# Reshaping a minibinder against a GreA/GreB elongation factor

A lone phenylalanine stands out on a largely helical patch of the target, among glutamines, leucines and a few charged side chains. The target is a GreA/GreB family elongation factor from Pseudomonadota, and the binder is a helical miniprotein of 67 residues.

Target sequence: MIYLTENGFKRLQSLLQKKQEEYDQVRAARQAAFELSGDGWHDNPEFNRQQQMEASLNHTIKELTDRLAQARLVVITEGARPVGEVAIGSWVSISRWNVRGNERIDEQWEIVGFDETDADCRQIAYNAPLAKAIMGLKTGDLSEELSLGNQTWEIEITALSKNKPSIHSN

Starting binder: SPSEEAQELLAEAVGLLKSVASGGNFDPDEVRKSVRKIESALEDVPEDPQIVSQIILILKIILSRLS

Backbone model:
């Protein structure tokens, strides 16, 4: 079972529809290549390429469909974000440093749905390594060590906020 | 349990798509009957726009494979 936001569901549905459209195009191209071959009992590289693409797209469509079946909606409500512990929908402030102690990074993240990371919007999926390391932690808690980018990090939860800052307020 | 009914219909639609997409043989008339059963059952499910839209999308994909 995975959790998706409304945007996550929309993206997954759009991707499934796109892959089905690609499948339909590949199937039509394979049929056209077969008809142009005439004696296609020997080597028909375009037919073979399209057949391989069709099989790959079918696998992807089955996987995306399974993901839709496993998905459950999570509603993130501004002003009601979790503050008792890091959870899906949290706006979390963290301080992290490498174990050598020579680099410290202060960050803020919105914890969002499965594979919904968008760093430009400061959104991190609950299943991403950083988010996994901090899920369930409270303000003032320290994470266990996290290996990330060939470095080992420790993470402190410095705040959990009911509201996400406006992107227009600088 | 209204959410459970919608989830069961979603699982049925997914299973049907997998059988149609497997590359094996299927009876298009039996698949159409199964699609109509799921569509009819959706009329009795309380509104859950996310799950219903997913089921409808999957049913459209199934039907496109039968043409």
């Amino acid at each position: 079972m995975i959790y998706l936001t409304e945007n996550g569901f929309k993206r997954l549905q759009s991707l499934l529809q796109k892959k089905q459209e690609e499948y339909d195009q590949v199937r039509a191209a394979r049929q056209a290549a077969f008809e142009l071959s005439g004696d296609g009992w020997h080597d028909n590289p375009e037919f073979n390429r399209q057949q391989q693409m069709e099989a790959s797209l079918n696998h992807t469509i089955k996987e995306l469909t399974d993901r839709l079946a496993q998905a459950r909606l999570v509603v993130i409500t501004e002003g009601a974000r979790p503050v008792g512990e890091v959870a899906i929908g949290s706006w979390v402030s963290i301080s992290r440093w490498n174990v050598r102690g020579n680099e410290r990074i202060d960050e803020q993240w919105e914890i969002v749905g499965f594979d919904e990371t968008d760093a430009d919007c400061r959104q991190i999926a609950y299943n991403a390594p950083l988010a996994k390391a901090i899920m369930g932690l409270k303000t003032g808690d320290l994470s266990e060590e996290l290996s990330l980018g060939n470095q080992t990090w420790e993470i402190e939860i410095t705040a959990l906020s009911k509201n996400k800052p406006s992107i227009h307020s600088n | 349990s209204p959410s459970e009914e919608a989830q069961e219909l979603l699982a049925e639609a997914v299973g049907l798509l997998k059988s149609v997409a497997s590359g094996g043989n299927f009876d298009p008339d039996e698949v159409r009957k199964s699609v109509r059963k799921i569509e009819s059952a959706l009329e009795d499910v309380p509104e859950d726009p996310q799950i219903v839209s997913q089921i409808i999308l999957i049913l459209k994909i199934i039907l496109s494979r039968l043409s």

Every structure here is a computer model, and every binding effect is predicted by evaluating the modelled interface, without measurement. Each round makes one substitution in the incumbent, the best design so far, and compares the two. The starting binder cannot be placed on the target with confidence.

## Round 1: Ile61 to Leu

Binder Ile61, in helix 3, has no contacts that can be trusted yet. With leucine, the design is predicted to bind worse. Its placement is also uncertain, so contacts offer no explanation.

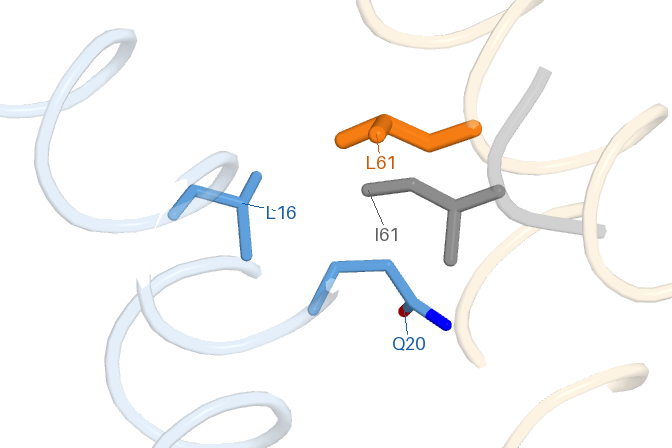
Binder Ile61 to Leu near target Leu16 and Gln20, with the old side chain gray, the new one orange and target residues blue. Throughout, dashed lines are the polar contacts of just the one model drawn; the description keeps to bonds found in a majority of the models.

## Round 2: Leu57 to Ile

Binder Leu57, a turn earlier in the same helix, likewise has no known partners. Predicted binding is weaker with isoleucine. Neither version docks reliably, leaving the cause open.

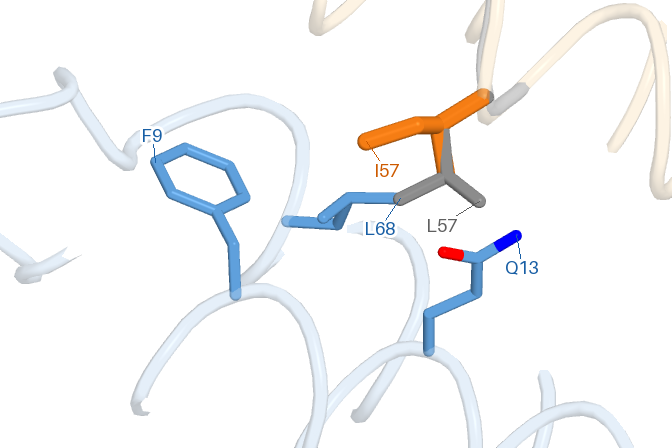
Leu57 to Ile near target Phe9, Gln13 and Leu68, with the old binder laid onto the new pose.

## Round 3: Gln54 to Leu

Binder Gln54 is a polar helix 3 residue, again without dependable contacts. The leucine variant is predicted to bind far better and becomes the incumbent. It adopts a credible pose, with Leu54 against target Phe9, Gln13 and Leu68. Covering this largely nonpolar patch with a hydrocarbon side chain probably anchors the helix.

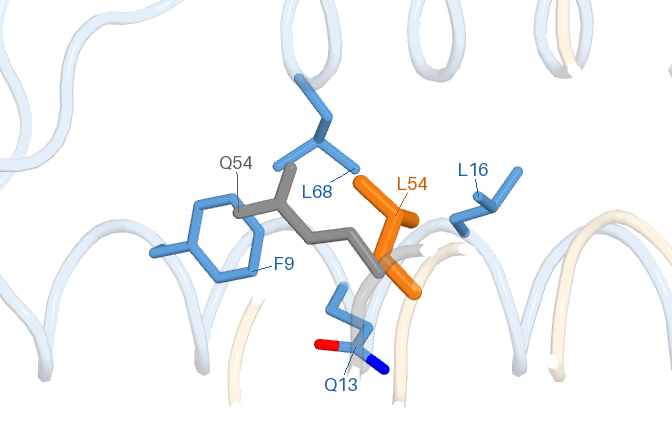
Gln54 to Leu amid target Phe9, Gln13, Leu16 and Leu68.

## Round 4: Leu57 to Phe

In the new incumbent, binder Leu57 rests on target Leu16 and Gln17. Phenylalanine is predicted to bind worse. It keeps those partners, and binder Gln7 gains a hydrogen bond to target Arg72, but the bonds from binder Gln50 to target Glu6 and binder Ser64 to target Gln20 disappear. The larger ring may nudge the helix out of position.

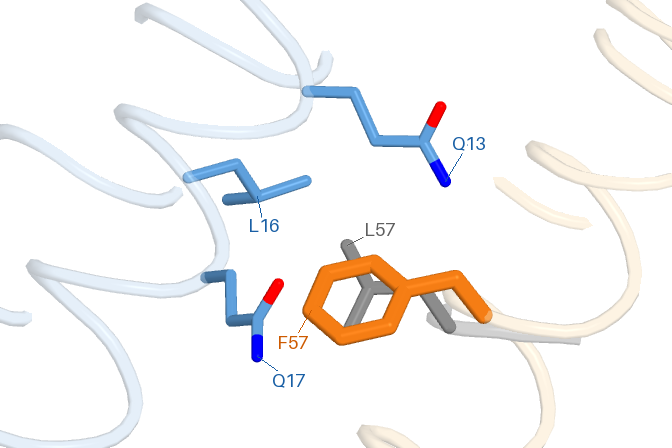
Leu57 to Phe beside target Gln13, Leu16 and Gln17.

## Round 5: Arg65 to Met

Binder Arg65, near the end of helix 3, hydrogen bonds to target Gln20 and Asn58 and lies against Tyr23. With methionine, predicted binding is much weaker. Met65 still meets Tyr23, its backbone bonds to target Arg27, and binder Ile61 touches the target's own Ile61. However, the arginine's hydrogen bonds are gone, as is that of binder Ser64, and the new contacts apparently cannot compensate.

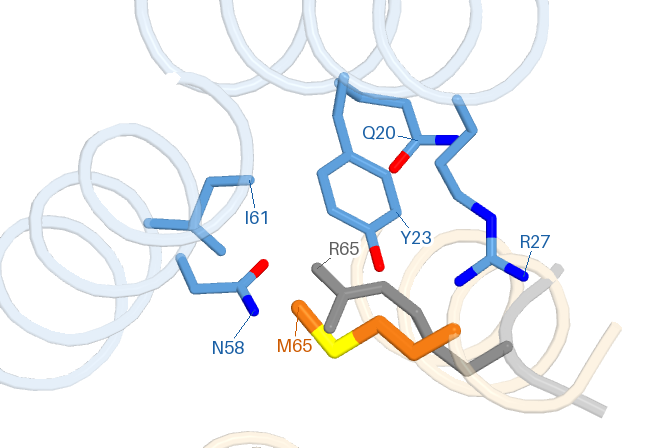
Arg65 to Met among target Gln20, Tyr23, Arg27, Asn58 and Ile61.

## Round 6: Ile61 to Glu

Binder Ile61 sits against target Leu16 and Gln20. The glutamate variant is predicted to bind far worse and loses its well-defined pose. Pressing a charge against a leucine would strip away its water with little in return, which likely explains the drop.

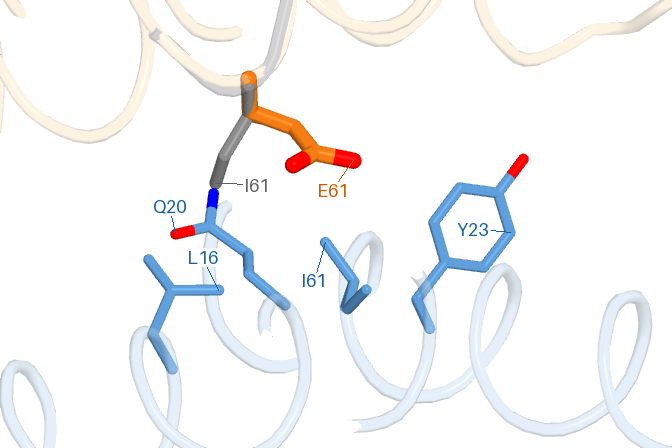
Ile61 to Glu near target Leu16, Gln20, Tyr23 and Ile61.

## Round 7: Leu10 to Met

Binder Leu10, in helix 1, touches target Ala69. Methionine gives weaker predicted binding. It keeps that contact, while binder Gln7 gains a hydrogen bond to target Arg72 and binder Gln50 loses its bond to target Glu6. This trade does not clearly explain the result, though methionine's flexibility may carry a cost.

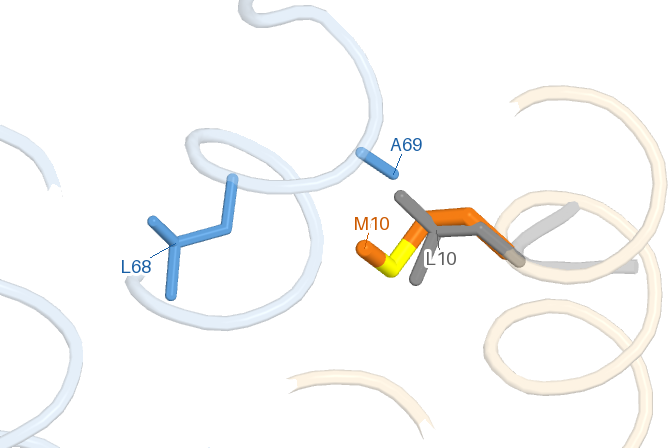
Leu10 to Met beside target Leu68 and Ala69.

## Round 8: Arg65 to Phe

Phenylalanine replaces the binder arginine that links target Gln20, Asn58 and Tyr23. The design is predicted to bind far worse, and its placement becomes unreliable. A phenyl ring might suit a neighboring tyrosine, but it cannot supply the hydrogen bonds that the target's amides seem to need.

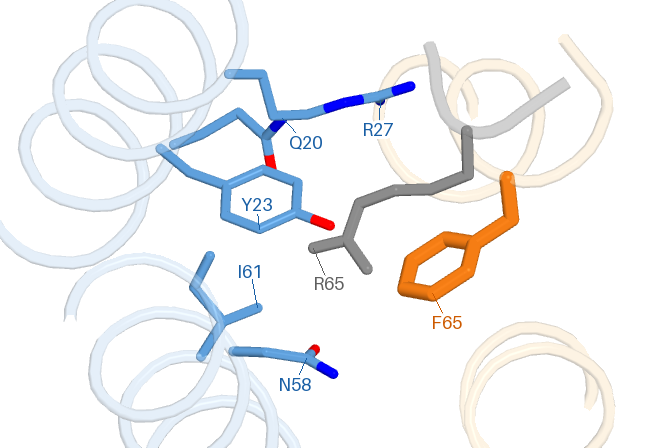
Arg65 to Phe near target Gln20, Tyr23 and Asn58.

## Round 9: Arg65 to Thr

Binder Arg65 reaches target Gln20, Asn58 and Tyr23 with a long side chain. With threonine, predicted binding is far weaker, and no trustworthy pose emerges. Threonine can hydrogen bond, but it is probably too short to span the gap.

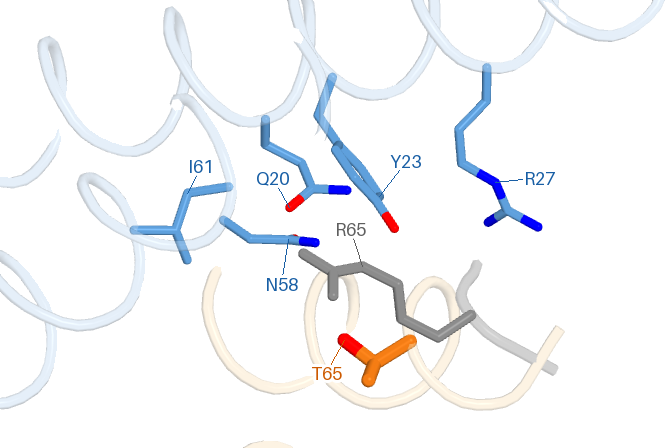
Arg65 to Thr near target Gln20, Tyr23 and Asn58.

## Round 10: Gln50 to Arg

Binder Gln50, early in helix 3, hydrogen bonds to target Glu6 and leans on Glu6, Phe9 and Leu73. Arginine leaves predicted binding about the same, so the incumbent stays. Arg50 touches Phe9 and Leu73 but forms no salt bridge with Glu6, and binder Leu54 slips off Phe9. The original hydrogen bond appears dispensable.

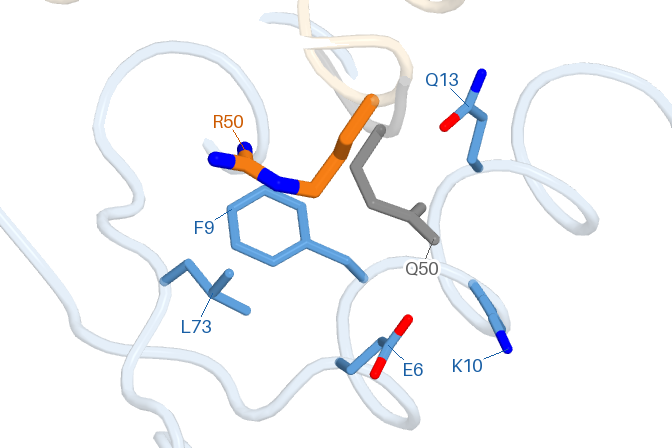
Gln50 to Arg among target Glu6, Phe9, Lys10, Gln13 and Leu73.

## Round 11: Gln50 to Leu

The same binder glutamine, with its bond to target Glu6 and contacts with Phe9 and Leu73, now becomes leucine. Predicted binding is essentially unchanged, and glutamine is retained. Leu50 lies against target Glu6, Phe9 and Lys10 without the hydrogen bond, suggesting that this position tolerates quite different chemistry.

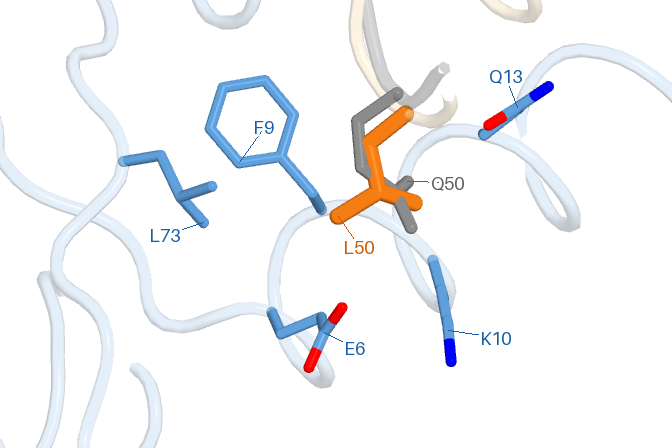
Gln50 to Leu among target Glu6, Phe9, Lys10, Gln13 and Leu73.

## Round 12: Arg65 to Lys

Lysine preserves the charge of binder Arg65, the partner of target Gln20, Asn58 and Tyr23. It is predicted to bind worse. Lys65 only grazes Tyr23 and Asn58, although binder Ile51 now meets target Phe9 and the backbone of binder Ser67 bonds to target Arg27. A single amine presumably cannot bridge the amides as arginine's broad guanidinium group does.

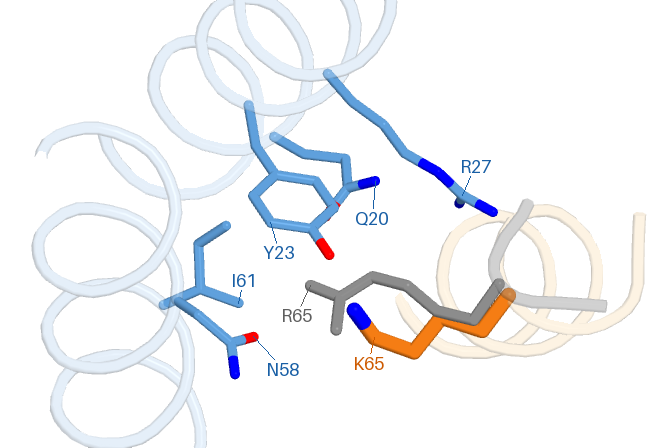
Arg65 to Lys near target Gln20, Tyr23, Arg27 and Asn58.

## Round 13: Arg65 to Tyr

Tyrosine brings a ring and a hydroxyl to where binder Arg65 engages target Gln20, Asn58 and Tyr23. Predicted binding is much weaker, and the variant cannot be docked with confidence. A hydroxyl on a rigid ring probably cannot reproduce the arginine's bonding geometry.

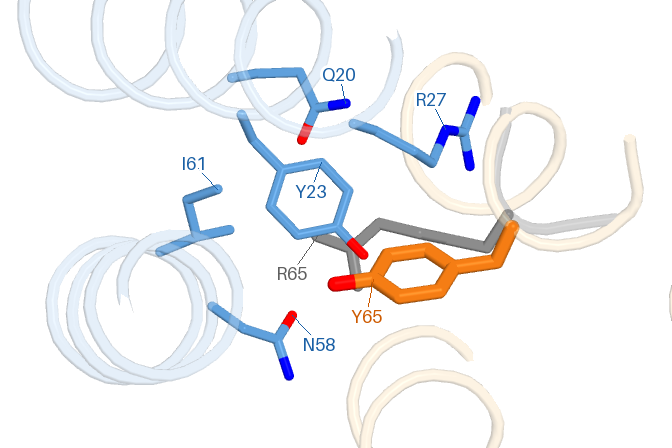
Arg65 to Tyr near target Gln20, Tyr23 and Asn58, with the variant laid onto the earlier design's pose.

## Round 14: Arg65 to Gln

Here a neutral amide stands in for binder Arg65 opposite target Gln20, Asn58 and Tyr23. The variant is predicted to bind worse. Gln65 merely brushes target Tyr23, Arg27 and Asn58. Like lysine, it costs less than methionine, hinting that a flexible side chain with a polar tip is the least disruptive substitute.

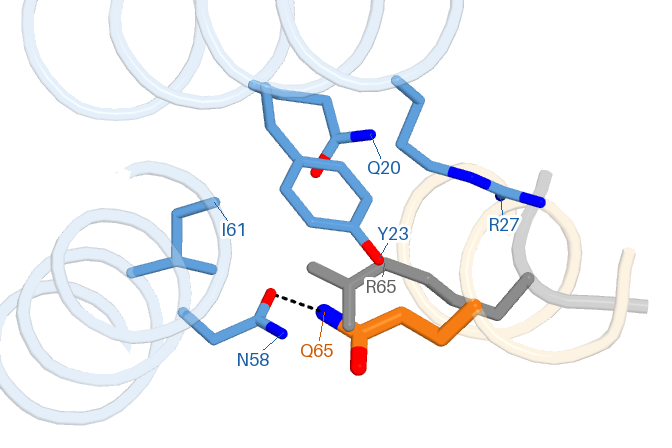
Arg65 to Gln near target Gln20, Tyr23, Arg27 and Asn58.

## Round 15: Leu54 to His

Binder Leu54 nestles against target Phe9, Gln13 and Leu68. With histidine, the design is predicted to bind far worse. His54 has the same neighbors, and binder Gln7 even gains a hydrogen bond to target Arg72, so contacts alone do not explain the loss. Histidine is polar, like the original glutamine, and this patch likely needs a hydrophobic partner.

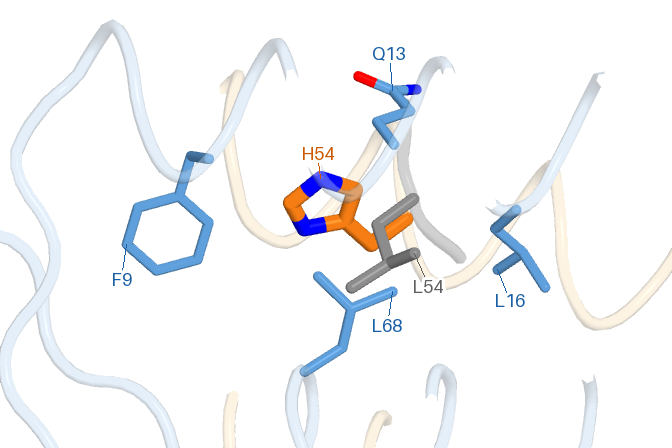
Leu54 to His amid target Phe9, Gln13, Leu16 and Leu68.

## Round 16: Ile51 to Gln

Binder Ile51, in helix 3, has no consistent contact with the target. Predicted binding is stronger with glutamine, and this design takes over as incumbent. Gln51 makes no lasting contact either, while binder Gln50 loses its bond to target Glu6 and binder Leu54 leaves target Phe9. The contacts do not account for the gain; glutamine may simply suit an exposed helical position better.

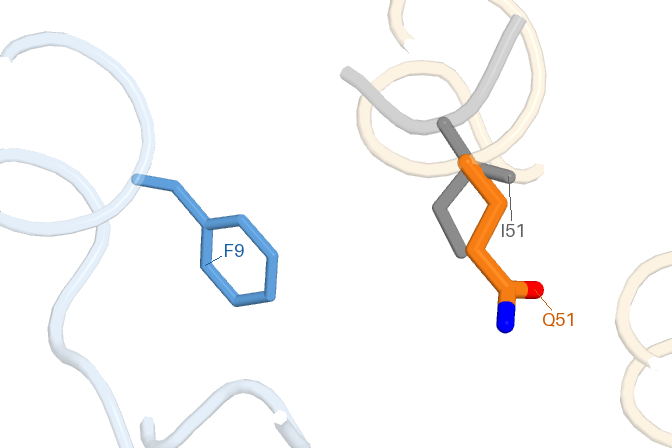
Ile51 to Gln near target Phe9.

## Round 17: Arg65 to Met, alongside Gln51

In the updated incumbent, binder Arg65 still bonds to target Gln20 and Asn58 and rests on Tyr23. Methionine is again predicted to bind far worse. It retains only Tyr23, and binder Ser64 loses its bond to target Gln20, although binder Leu54 regains target Phe9. The repeat supports the inference that the hydrogen bonds here matter.

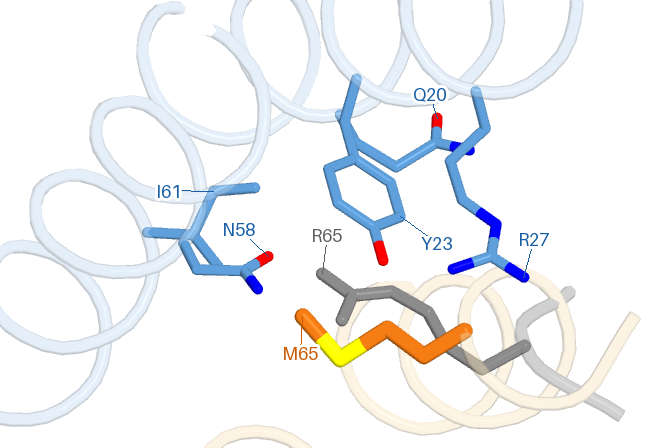
Arg65 to Met in the Gln51 design, near target Gln20, Tyr23 and Asn58.

## Round 18: Ile58 to Val

Binder Ile58, in helix 3, presses against target Thr65. Shortening it to valine gives weaker predicted binding. Val58 scarcely reaches Thr65, and the missing carbon probably loosens the fit, despite new contacts from binder Gln7 to target Arg72 and binder Val14 to target Ala69.

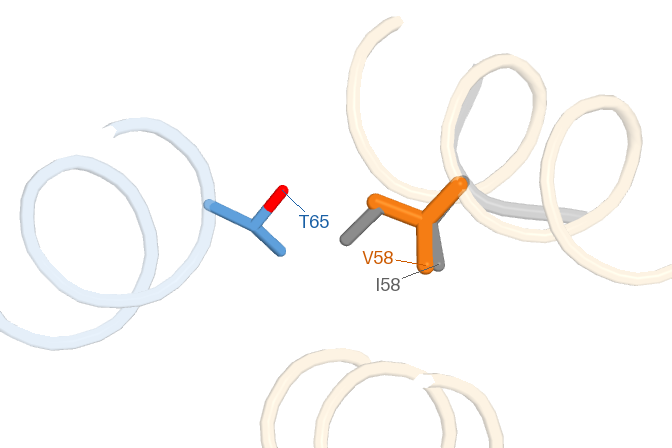
Ile58 to Val beside target Thr65.

## Round 19: Gln50 to Pro

Binder Gln50 now touches target Leu73 and bonds through its backbone to target Gln13. The proline variant is predicted to bind better and becomes the incumbent. Pro50 lies against target Glu6, Phe9 and Leu73. Helix 1 also resettles: binder Gln7 hydrogen bonds to the backbone of target Leu68, Ala69 and Ala71, while binder Leu10 leaves target Ala69, and binder Leu17 and Ile58 leave target Thr65. Since arginine and leucine made little difference in the earlier design, proline's rigidity near the start of the helix may be what helps.

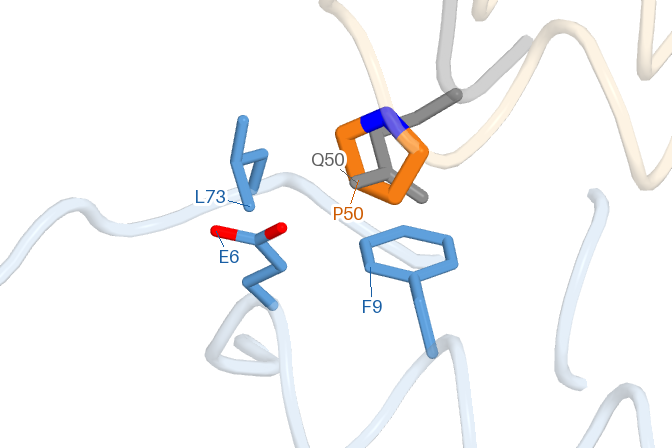
Gln50 to Pro against target Glu6, Phe9 and Leu73.

## The resulting design

The best design carries Gln54 to Leu, Ile51 to Gln and Gln50 to Pro. It has a confidently modelled interface and is predicted to bind far better than the starting binder.

Final binder: SPSEEAQELLAEAVGLLKSVASGGNFDPDEVRKSVRKIESALEDVPEDPPQVSLIILILKIILSRLS

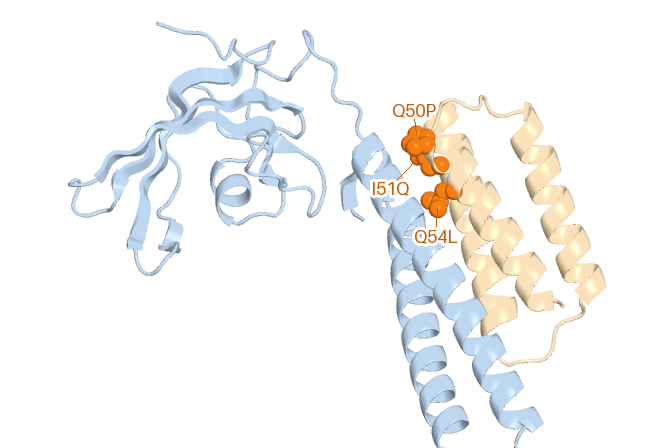
The final complex, with the target pale blue, the binder pale orange and side chains that differ from the start as orange spheres.

## What this target wants from a binder

The predictions favor a helix with a hydrophobic face and a polar anchor at its far end. Binder Leu54 covers target Phe9, Gln13 and Leu68, while binder Leu57 and Ile61 continue the stripe along target Leu16. Arg65 ties down target Gln20 and Asn58 beside Tyr23, and every replacement tried weakens predicted binding.

Near the start of that helix, the models favor proline at binder position 50 and glutamine at 51, both touching target Phe9 in the final complex. Helix 1 adds support through binder Gln7 against the target backbone, Leu10 on target Leu68, Val14 on target Thr65 and Ala69, and a salt bridge from Lys18 to target Asp66. Of these, only position 10 is varied.

The predictions argue against polar side chains at binder position 54, a negative charge at 61, an aromatic ring at 57, valine at 58 and methionine at 10. Above all, they favor keeping leucine at 54, isoleucine at 61 and arginine at 65.